The target is a PrtN family pyocin activator from Pseudomonadota.

Target sequence: MSISLREAFLDAILDGTLGKGLLVTRQEVIALFPGFSENYKKVFLSNSEMSTATHSPTYKKFTQRVSDGIYRVHPQVLVERLSEREQQLAG

Starting nanobody, numbered sequentially along the chain: EVQLVESGGGLVQPGRSLTLSCAASGFAVSDYLMGWYRQAPGKQRELVAAIDNVGPMYADSVKGRFTISRDNAKNSIYLQMNSLRPEDTALYYCAALSMGRRKLYWGQGTQVTVSS

In silico complex, binder last:
Amino acid sequence: MSISLREAFLDAILDGTLGKGLLVTRQEVIALFPGFSENYKKVFLSNSEMSTATHSPTYKKFTQRVSDGIYRVHPQVLVERLSEREQQLAG
Amino acid sequence: EVQLVESGGGLVQPGRSLTLSCAASGFAVSDYLMGWYRQAPGKQRELVAAIDNVGPMYADSVKGRFTISRDNAKNSIYLQMNSLRPEDTALYYCAALSMGRRKLYWGQGTQVTVSS
Repeated sequence: MSISLREAFLDAILDGTLGKGLLVTRQEVIALFPGFSENYKKVFLSNSEMSTATHSPTYKKFTQRVSDGIYRVHPQVLVERLSEREQQLAG
Repeated sequence: EVQLVESGGGLVQPGRSLTLSCAASGFAVSDYLMGWYRQAPGKQRELVAAIDNVGPMYADSVKGRFTISRDNAKNSIYLQMNSLRPEDTALYYCAALSMGRRKLYWGQGTQVTVSS
């Protein structure tokens, strides 16, 4: 089975091909991931949005809406993803 | 060569304050996602606070008590820890994430112990 949109999204941020620092846009997600349905890409950032009552992410909830179509990715999930990739490379 | 050197840890009583410092070399702190993480015995390492050019971000457990700051001229970040509690006891690590280079750098850590 191929990489999930979540994994592809986080990897693109880590590679520097998506976003500006932690800031990403809905349109960037739609434009960059052709292997996923348009409807899924359109809602990916908003469906991953954390509750305003917390600053702690979960696996599924790790963005904060900054403005319409613009989200900030929580740094903890980027650190966790990079650690997963480094463990895989070291193995 | 990238290096991160933490200092400022120690043994303090509950309710007291500490300031942690992290001096960076080999890169400019303004170019990286900088952060403080902590690890208590038997637990996973967790984010405490992070800072980039947009601003700070905090874990729920420390918001309102801890403040991260960055001094670009000294190439350093700081963590002001107020109203310390026994559950804040941990090894605190400075971290730098380079998103363009897919690299995460860690310091050696500084121990904070909050105990009567």

All structures and changes in binding described here are computed predictions, and none has been checked by measurement.

Would you expect D52N with M99Y to destabilise the complex? In the starting nanobody, our first reference, D52 in CDR2 forms a salt bridge with target R72, and M99 in CDR3 lies against target G21, L22 and L78.

Result: Yes, the complex is likely much less stable, and the reference stands. The variant has no reliably modelled position on the target. Losing the charge pair or adding a bulky ring could be responsible.

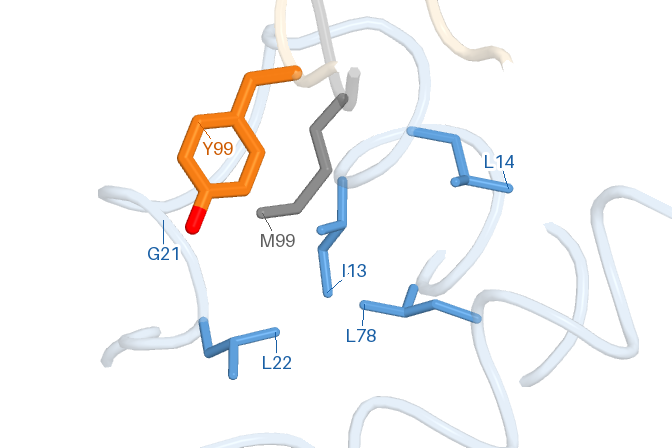
M99Y overlaid on the earlier design's pose, with the old side chain gray, the new one orange and target residues, including G21, L22 and L78, blue. Each close-up shows one of several predicted models, with close polar atoms joined by dashes; the discussion ignores those that don't recur across predictions.

Do M57F and R102S undermine what the reference does well? M57 in CDR2 touches target R72, H74 and P75. R102 in CDR3 touches target L14 and pairs with target D15, but sits against the target's positively charged R85.

Result: No, they are predicted to build on it, and this variant becomes the reference. F57 keeps the old contacts and adds target L22 and Q64, while S102 hydrogen bonds to target D15 and the L14 backbone. Broader packing, relief of charge repulsion or both may explain the gain.

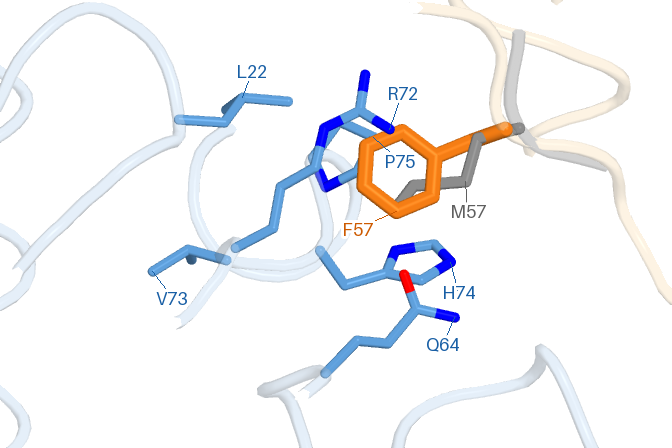
M57F among target L22, Q64, R72, H74 and P75.

L97Y with S102Q: good idea or bad idea for binding? Both CDR3 residues touch target L14, and S102 hydrogen bonds to its backbone and to target D15.

Result: Bad idea; predicted binding drops sharply, and neither replacement is kept. No dependable binding arrangement emerges, perhaps because there is too little room beside target L14 for one or both larger side chains.

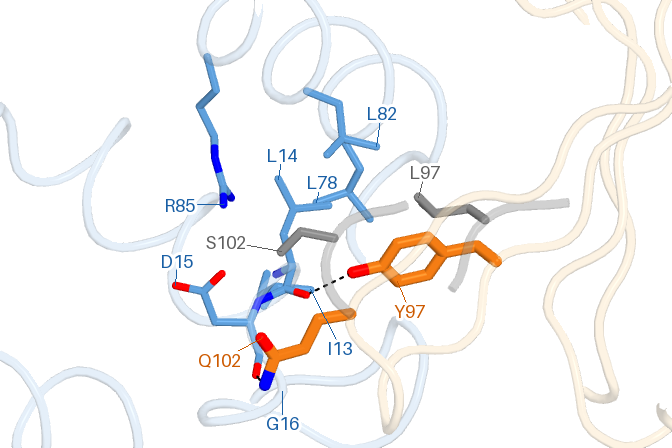
L97Y and S102Q near target L14, D15, L78 and L82.

Do F57Y and S98M compromise recognition of the target? F57 contacts target L22, Q64, R72, H74 and P75, while S98 in CDR3 only grazes target L14.

Result: Yes, predicted recognition suffers, so the reference stays. Y57 hydrogen bonds to target H74 and the H55 backbone but loses L22, Q64 and R72. M98 finds no lasting partner, although binder L47 gains contact with target Q76. The hydroxyl may draw the ring away from more useful packing, but its effect is not isolated.

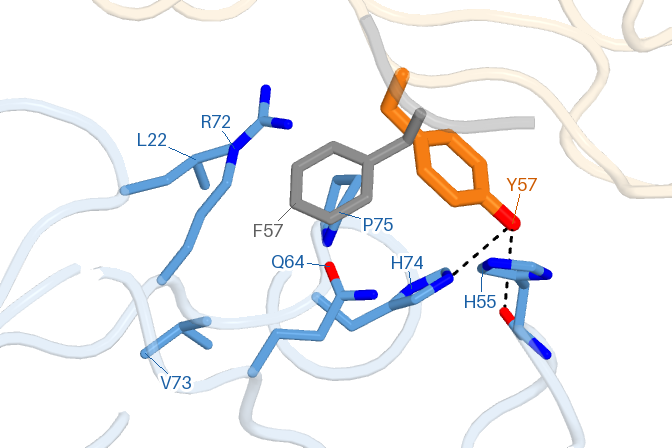
F57Y beside target L22, H55, R72, H74 and P75.

Would you expect L97D with R101G to destabilise the complex? In CDR3, L97 rests on target L14, which R101 only brushes.

Result: Yes, it is likely destabilised severely, and both replacements are discarded. The modelled placement is uncertain. A carboxylate in nonpolar surroundings could be costly, and glycine could loosen the loop.

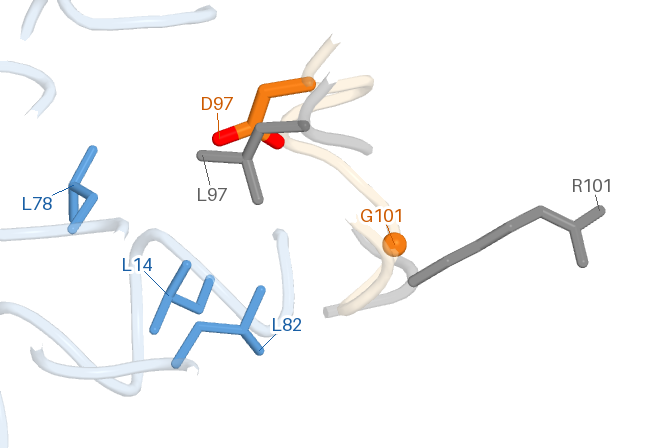
L97D and R101G near target L14, L78 and L82.

Does L104F undermine the reference's hold on the target? L104 in CDR3 sits against V79 on a target helix.

Result: Yes, the hold is predicted to weaken, so leucine stays. F104 reaches both target V79 and L82, but binder A50 loses target P75. The larger ring may shift the binder enough to disturb its fit elsewhere.

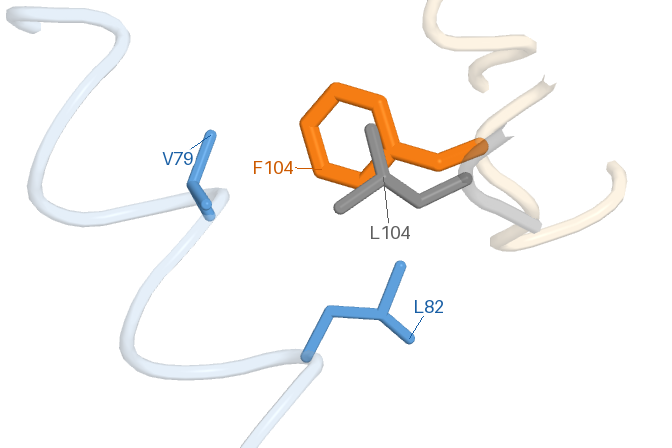
L104F beside target V79 and L82.

Is G100L a good or bad idea for binding? G100 in CDR3 shares a backbone-to-backbone hydrogen bond with target L14.

Result: A bad idea; predicted affinity falls, and glycine is retained. L100 makes no persistent contact, binder S102 loses its packing and backbone-to-backbone bond with target L14, and binder D60 loses its bond to target S56. Glycine probably permits a loop shape that lines up the two backbones.

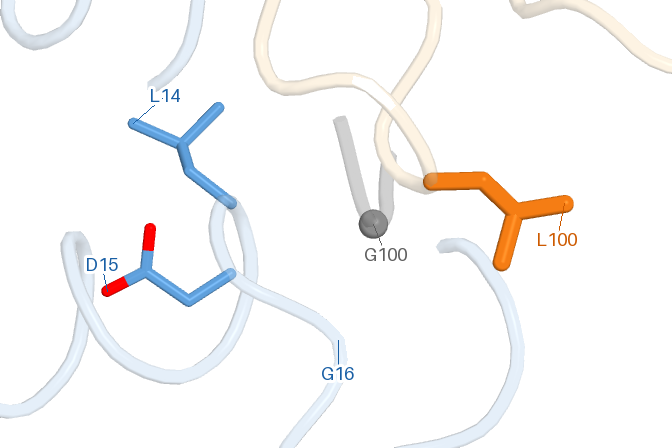
G100L near target L14, D15 and G16.

Do Y58R and L104P compromise recognition? Y58 in CDR2 lightly touches target H55, and L104 leans on target V79.

Result: Yes, recognition is expected to suffer badly, and the variant is dropped. It has no convincing modelled fit. Proline may distort the end of CDR3, though the new charge at 58 could also contribute.

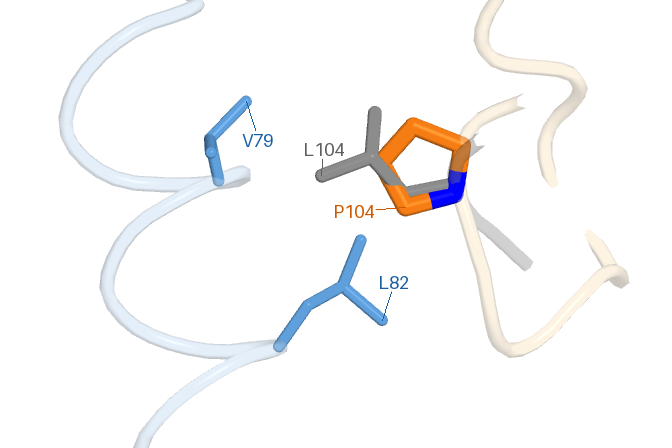
L104P near target V79 and L82.

Would D52Y with M99Y destabilise the complex? In the reference, D52 touches target L22 and forms the salt bridge to target R72, while M99 covers target G21 and L22.

Result: Yes, a large loss of stability is predicted, and the reference is unchanged. The new contacts cannot be assigned reliably. Both variants containing Y99 also remove the charge at 52, so crowding and loss of the salt bridge remain equally plausible causes.

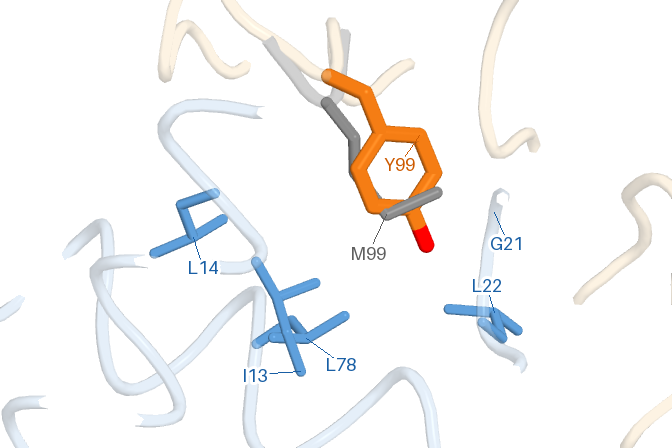
M99Y among target I13, L14, G21, L22 and L78.

Do L33M and A50V undermine the existing fit? L33 in CDR1 meets target L22 and P75, and A50 in CDR2 also touches that proline.

Result: Yes, they undermine predicted binding and are left behind. Both positions keep their partners, and binder M99 gains target L78, so the contacts do not explain the decline.

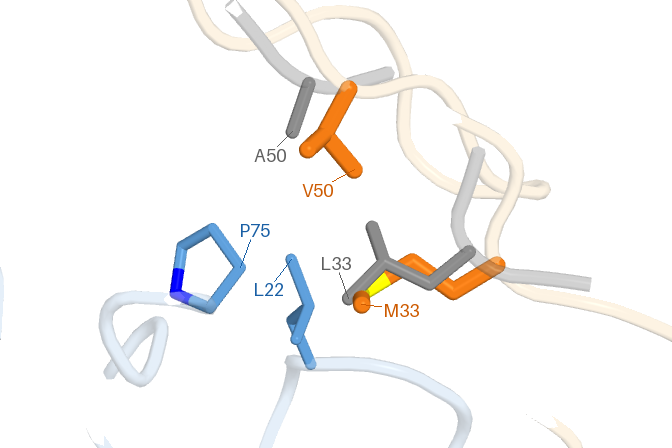
L33M and A50V beside target L22 and P75.

What about M99L: good idea or bad? M99 lies against G21 and L22 in a target loop.

Result: Good idea; predicted affinity rises, making this the reference. L99 keeps both contacts, and binder L47 picks up target Q76. Leucine is less flexible than methionine and may fill the same nonpolar site while giving up less freedom.

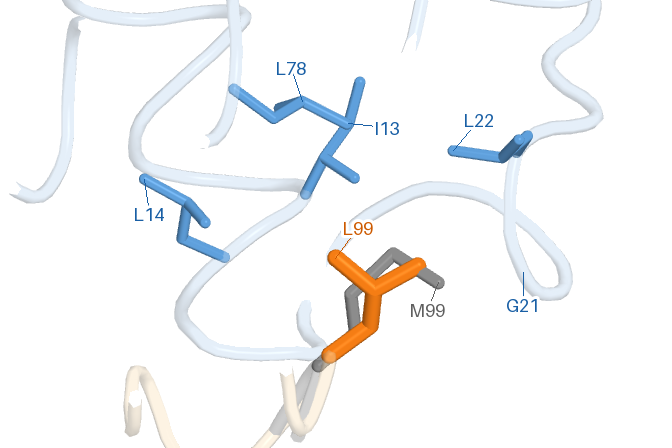
M99L among target I13, L14, G21, L22 and L78.

Do L33V and R101Q compromise recognition? L33 contacts target L22 and P75, while R101 skims target L14.

Result: No, predicted recognition improves greatly, and both enter the reference. Each keeps its old partners. Elsewhere, binder D60 adds a hydrogen bond to target H55 and binder L99 reaches target I13, while binder A50 and L97 ease away from target P75 and L14, respectively. Shorter valine may let the interface settle differently, but removing the charge at 101 could also matter.

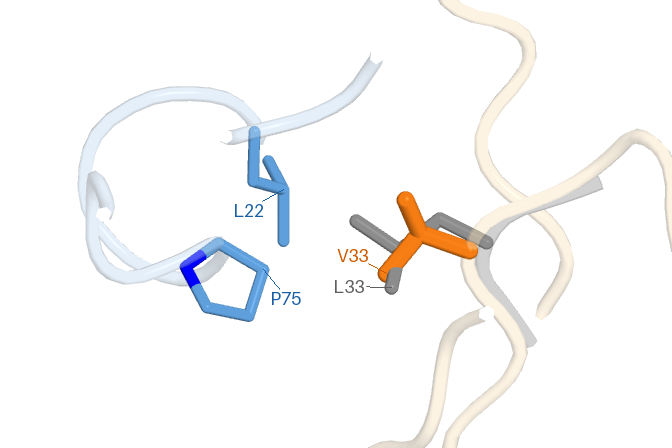
L33V beside target L22 and P75.

Would you expect V54T with F57M to destabilise the complex? V54 in CDR2 touches target L23 and R72, and F57 now spans target L22, R72, H74 and P75.

Result: Yes, stability likely falls, and neither is adopted. T54 keeps target L23 and hydrogen bonds to target R72, but that arginine loses its salt bridge to binder D52 and its bond to the backbone of binder G55. M57 lacks the contact with target H74. One new hydrogen bond seems a poor exchange for these losses.

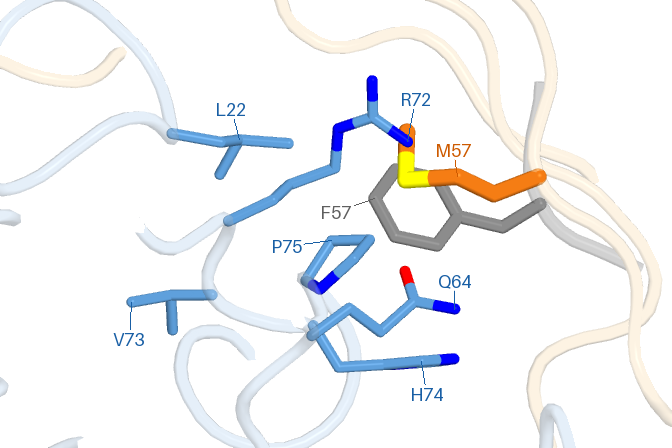
F57M among target L22, R72, H74 and P75.

Does V54Q undermine what the reference achieves? V54 rests on L23 and R72, both in target strands.

Result: No, it is predicted to keep pace, though the reference retains valine. Q54 touches the same residues, and the backbone of binder D60 gains a bond to target S56. Glutamine's methylene groups may stand in for valine's nonpolar surface.

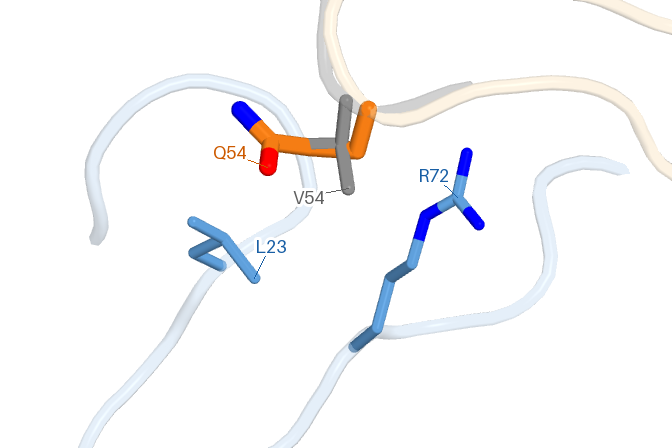
V54Q beside target L23 and R72.

V33F with L97W: good or bad for binding? V33 contacts target L22 and P75, while L97 now makes only glancing contact with target L14, L78, V79 and L82.

Result: Bad; expected binding falls steeply, and the pair is rejected. No trustworthy complex is modelled. Either large ring may overfill its site, since light contact need not mean spare room.

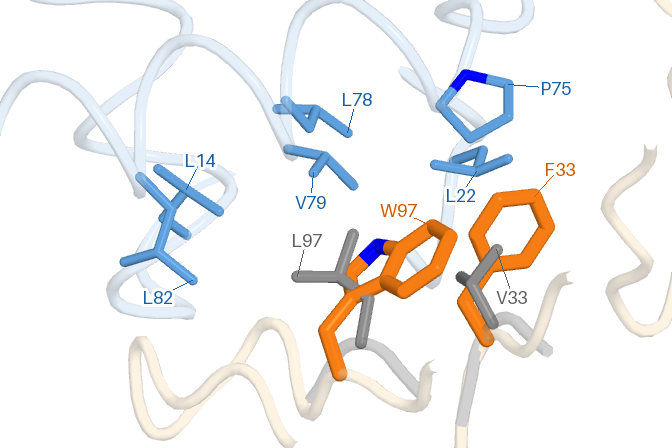
V33F and L97W near target L14, L22, P75, L78, V79 and L82.

Is recognition compromised by F57E with G100I? F57 covers target L22, R72, H74 and P75, and G100 bonds to the backbone of target L14.

Result: Yes, predicted recognition is heavily compromised, and the reference holds. The binder's placement is unresolved. Glutamate gives up the aromatic surface, and isoleucine may obstruct the loop shape that glycine allows.

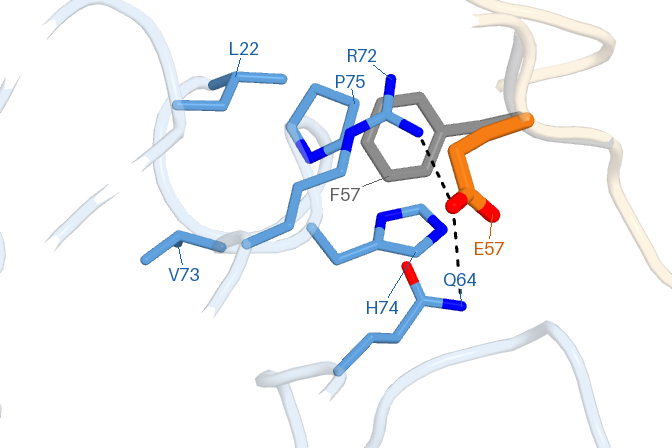
F57E among target L22, R72, H74 and P75.

Would restoring two starting residues, through V33L and F57M, destabilise the complex? Both V33 and F57 touch target L22 and P75, and F57 also meets target R72 and H74.

Result: Yes, it is likely far less stable, so V33 and F57 remain. L33 keeps the same partners, M57 loses target H74, and binder K63 gains a hydrogen bond to target H55. These small changes hardly explain so large a drop, though it suggests that V33, F57 or both contributed to the earlier gains.

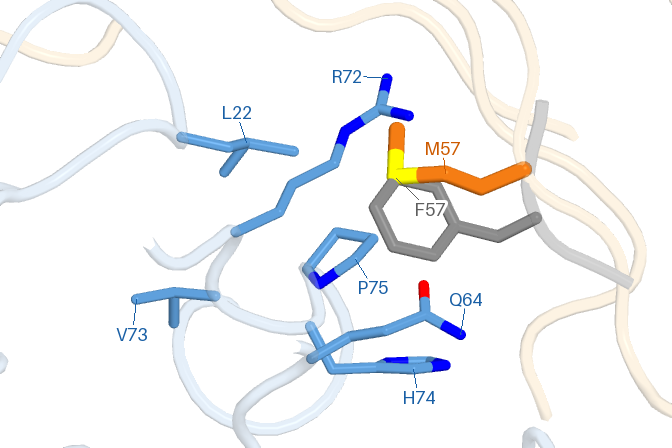
F57M near target L22, Q64, R72, H74 and P75.

Does L99F undermine the reference? L99 nestles among target I13, L14, G21 and L22.

Result: Yes, computed binding weakens, and leucine is kept. F99 loses target L14 while retaining the other partners. A flat ring probably matches this site less well than a branched aliphatic side chain.

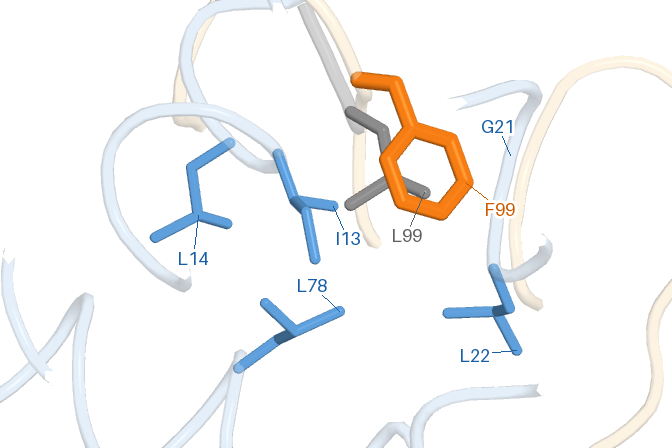
L99F among target I13, L14, G21 and L22.

Is D52N with L97K a good or bad idea? D52 pairs with target R72, and L97 lies just within reach of target L14, L78, V79 and L82.

Result: A bad idea; predicted binding plunges, and the variant is set aside. No clear binding mode is found. Neutralising the aspartate and placing lysine by a hydrophobic patch could each be harmful.

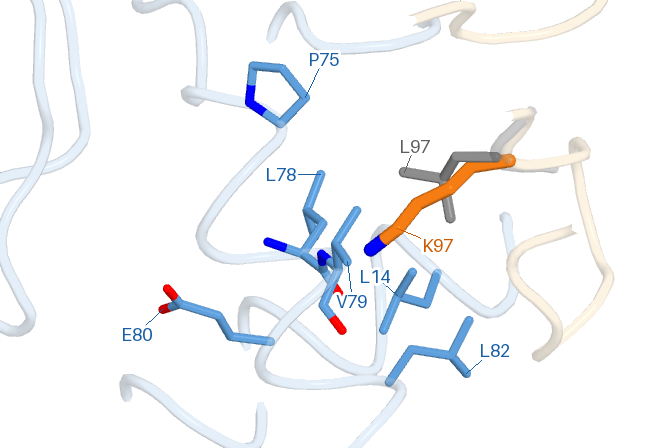
L97K overlaid on the earlier design's pose, near target L14, L78, V79 and L82.

Which design comes out best overall? It carries L33V, M57F, M99L, R101Q and R102S, and is predicted to bind far better than the starting nanobody, with a confidently modelled interface.

Final sequence: EVQLVESGGGLVQPGRSLTLSCAASGFAVSDYVMGWYRQAPGKQRELVAAIDNVGPFYADSVKGRFTISRDNAKNSIYLQMNSLRPEDTALYYCAALSLGQSKLYWGQGTQVTVSS

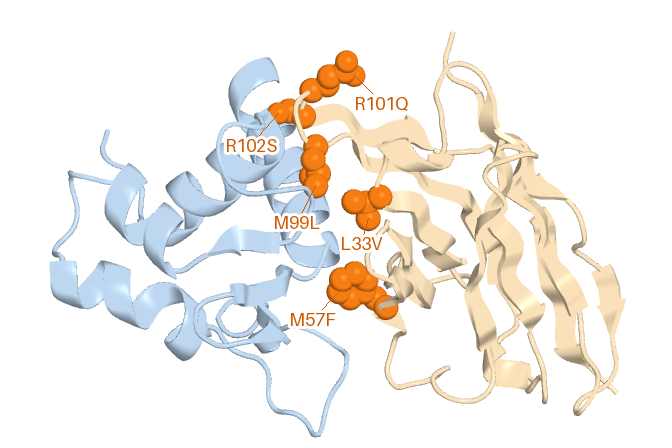
The final complex, with the target pale blue, the binder pale orange and side chains that differ from the start as orange spheres.

What does this target want from a binder? The predictions favor closely sized nonpolar side chains around target L22 and P75: compact valine at binder position 33, phenylalanine at 57 extending to target R72 and H74, and leucine at 99 reaching target I13, L14 and G21. Leucine at 104 suits target V79. Of the retained replacements, only M99L shows its predicted benefit in isolation.

They also favor keeping the surrounding polar contacts. Binder D52 and the G55 backbone hold target R72, beside position 54, which accepts valine or glutamine. Binder D60, in the framework, bonds to target T54 and H55. Glycine at 100 and serine at 102 pair with the backbone of target L14, and the serine reaches target D15 without placing a positive charge beside target R85.

The predictions argue against phenylalanine at 99 or 104 and a bulky residue at 100. With less certainty, because these replacements came in pairs, they also discourage enlarging 33, replacing the phenylalanine at 57, removing the acid at 52, putting proline at 104, or giving 97 a charged or aromatic side chain.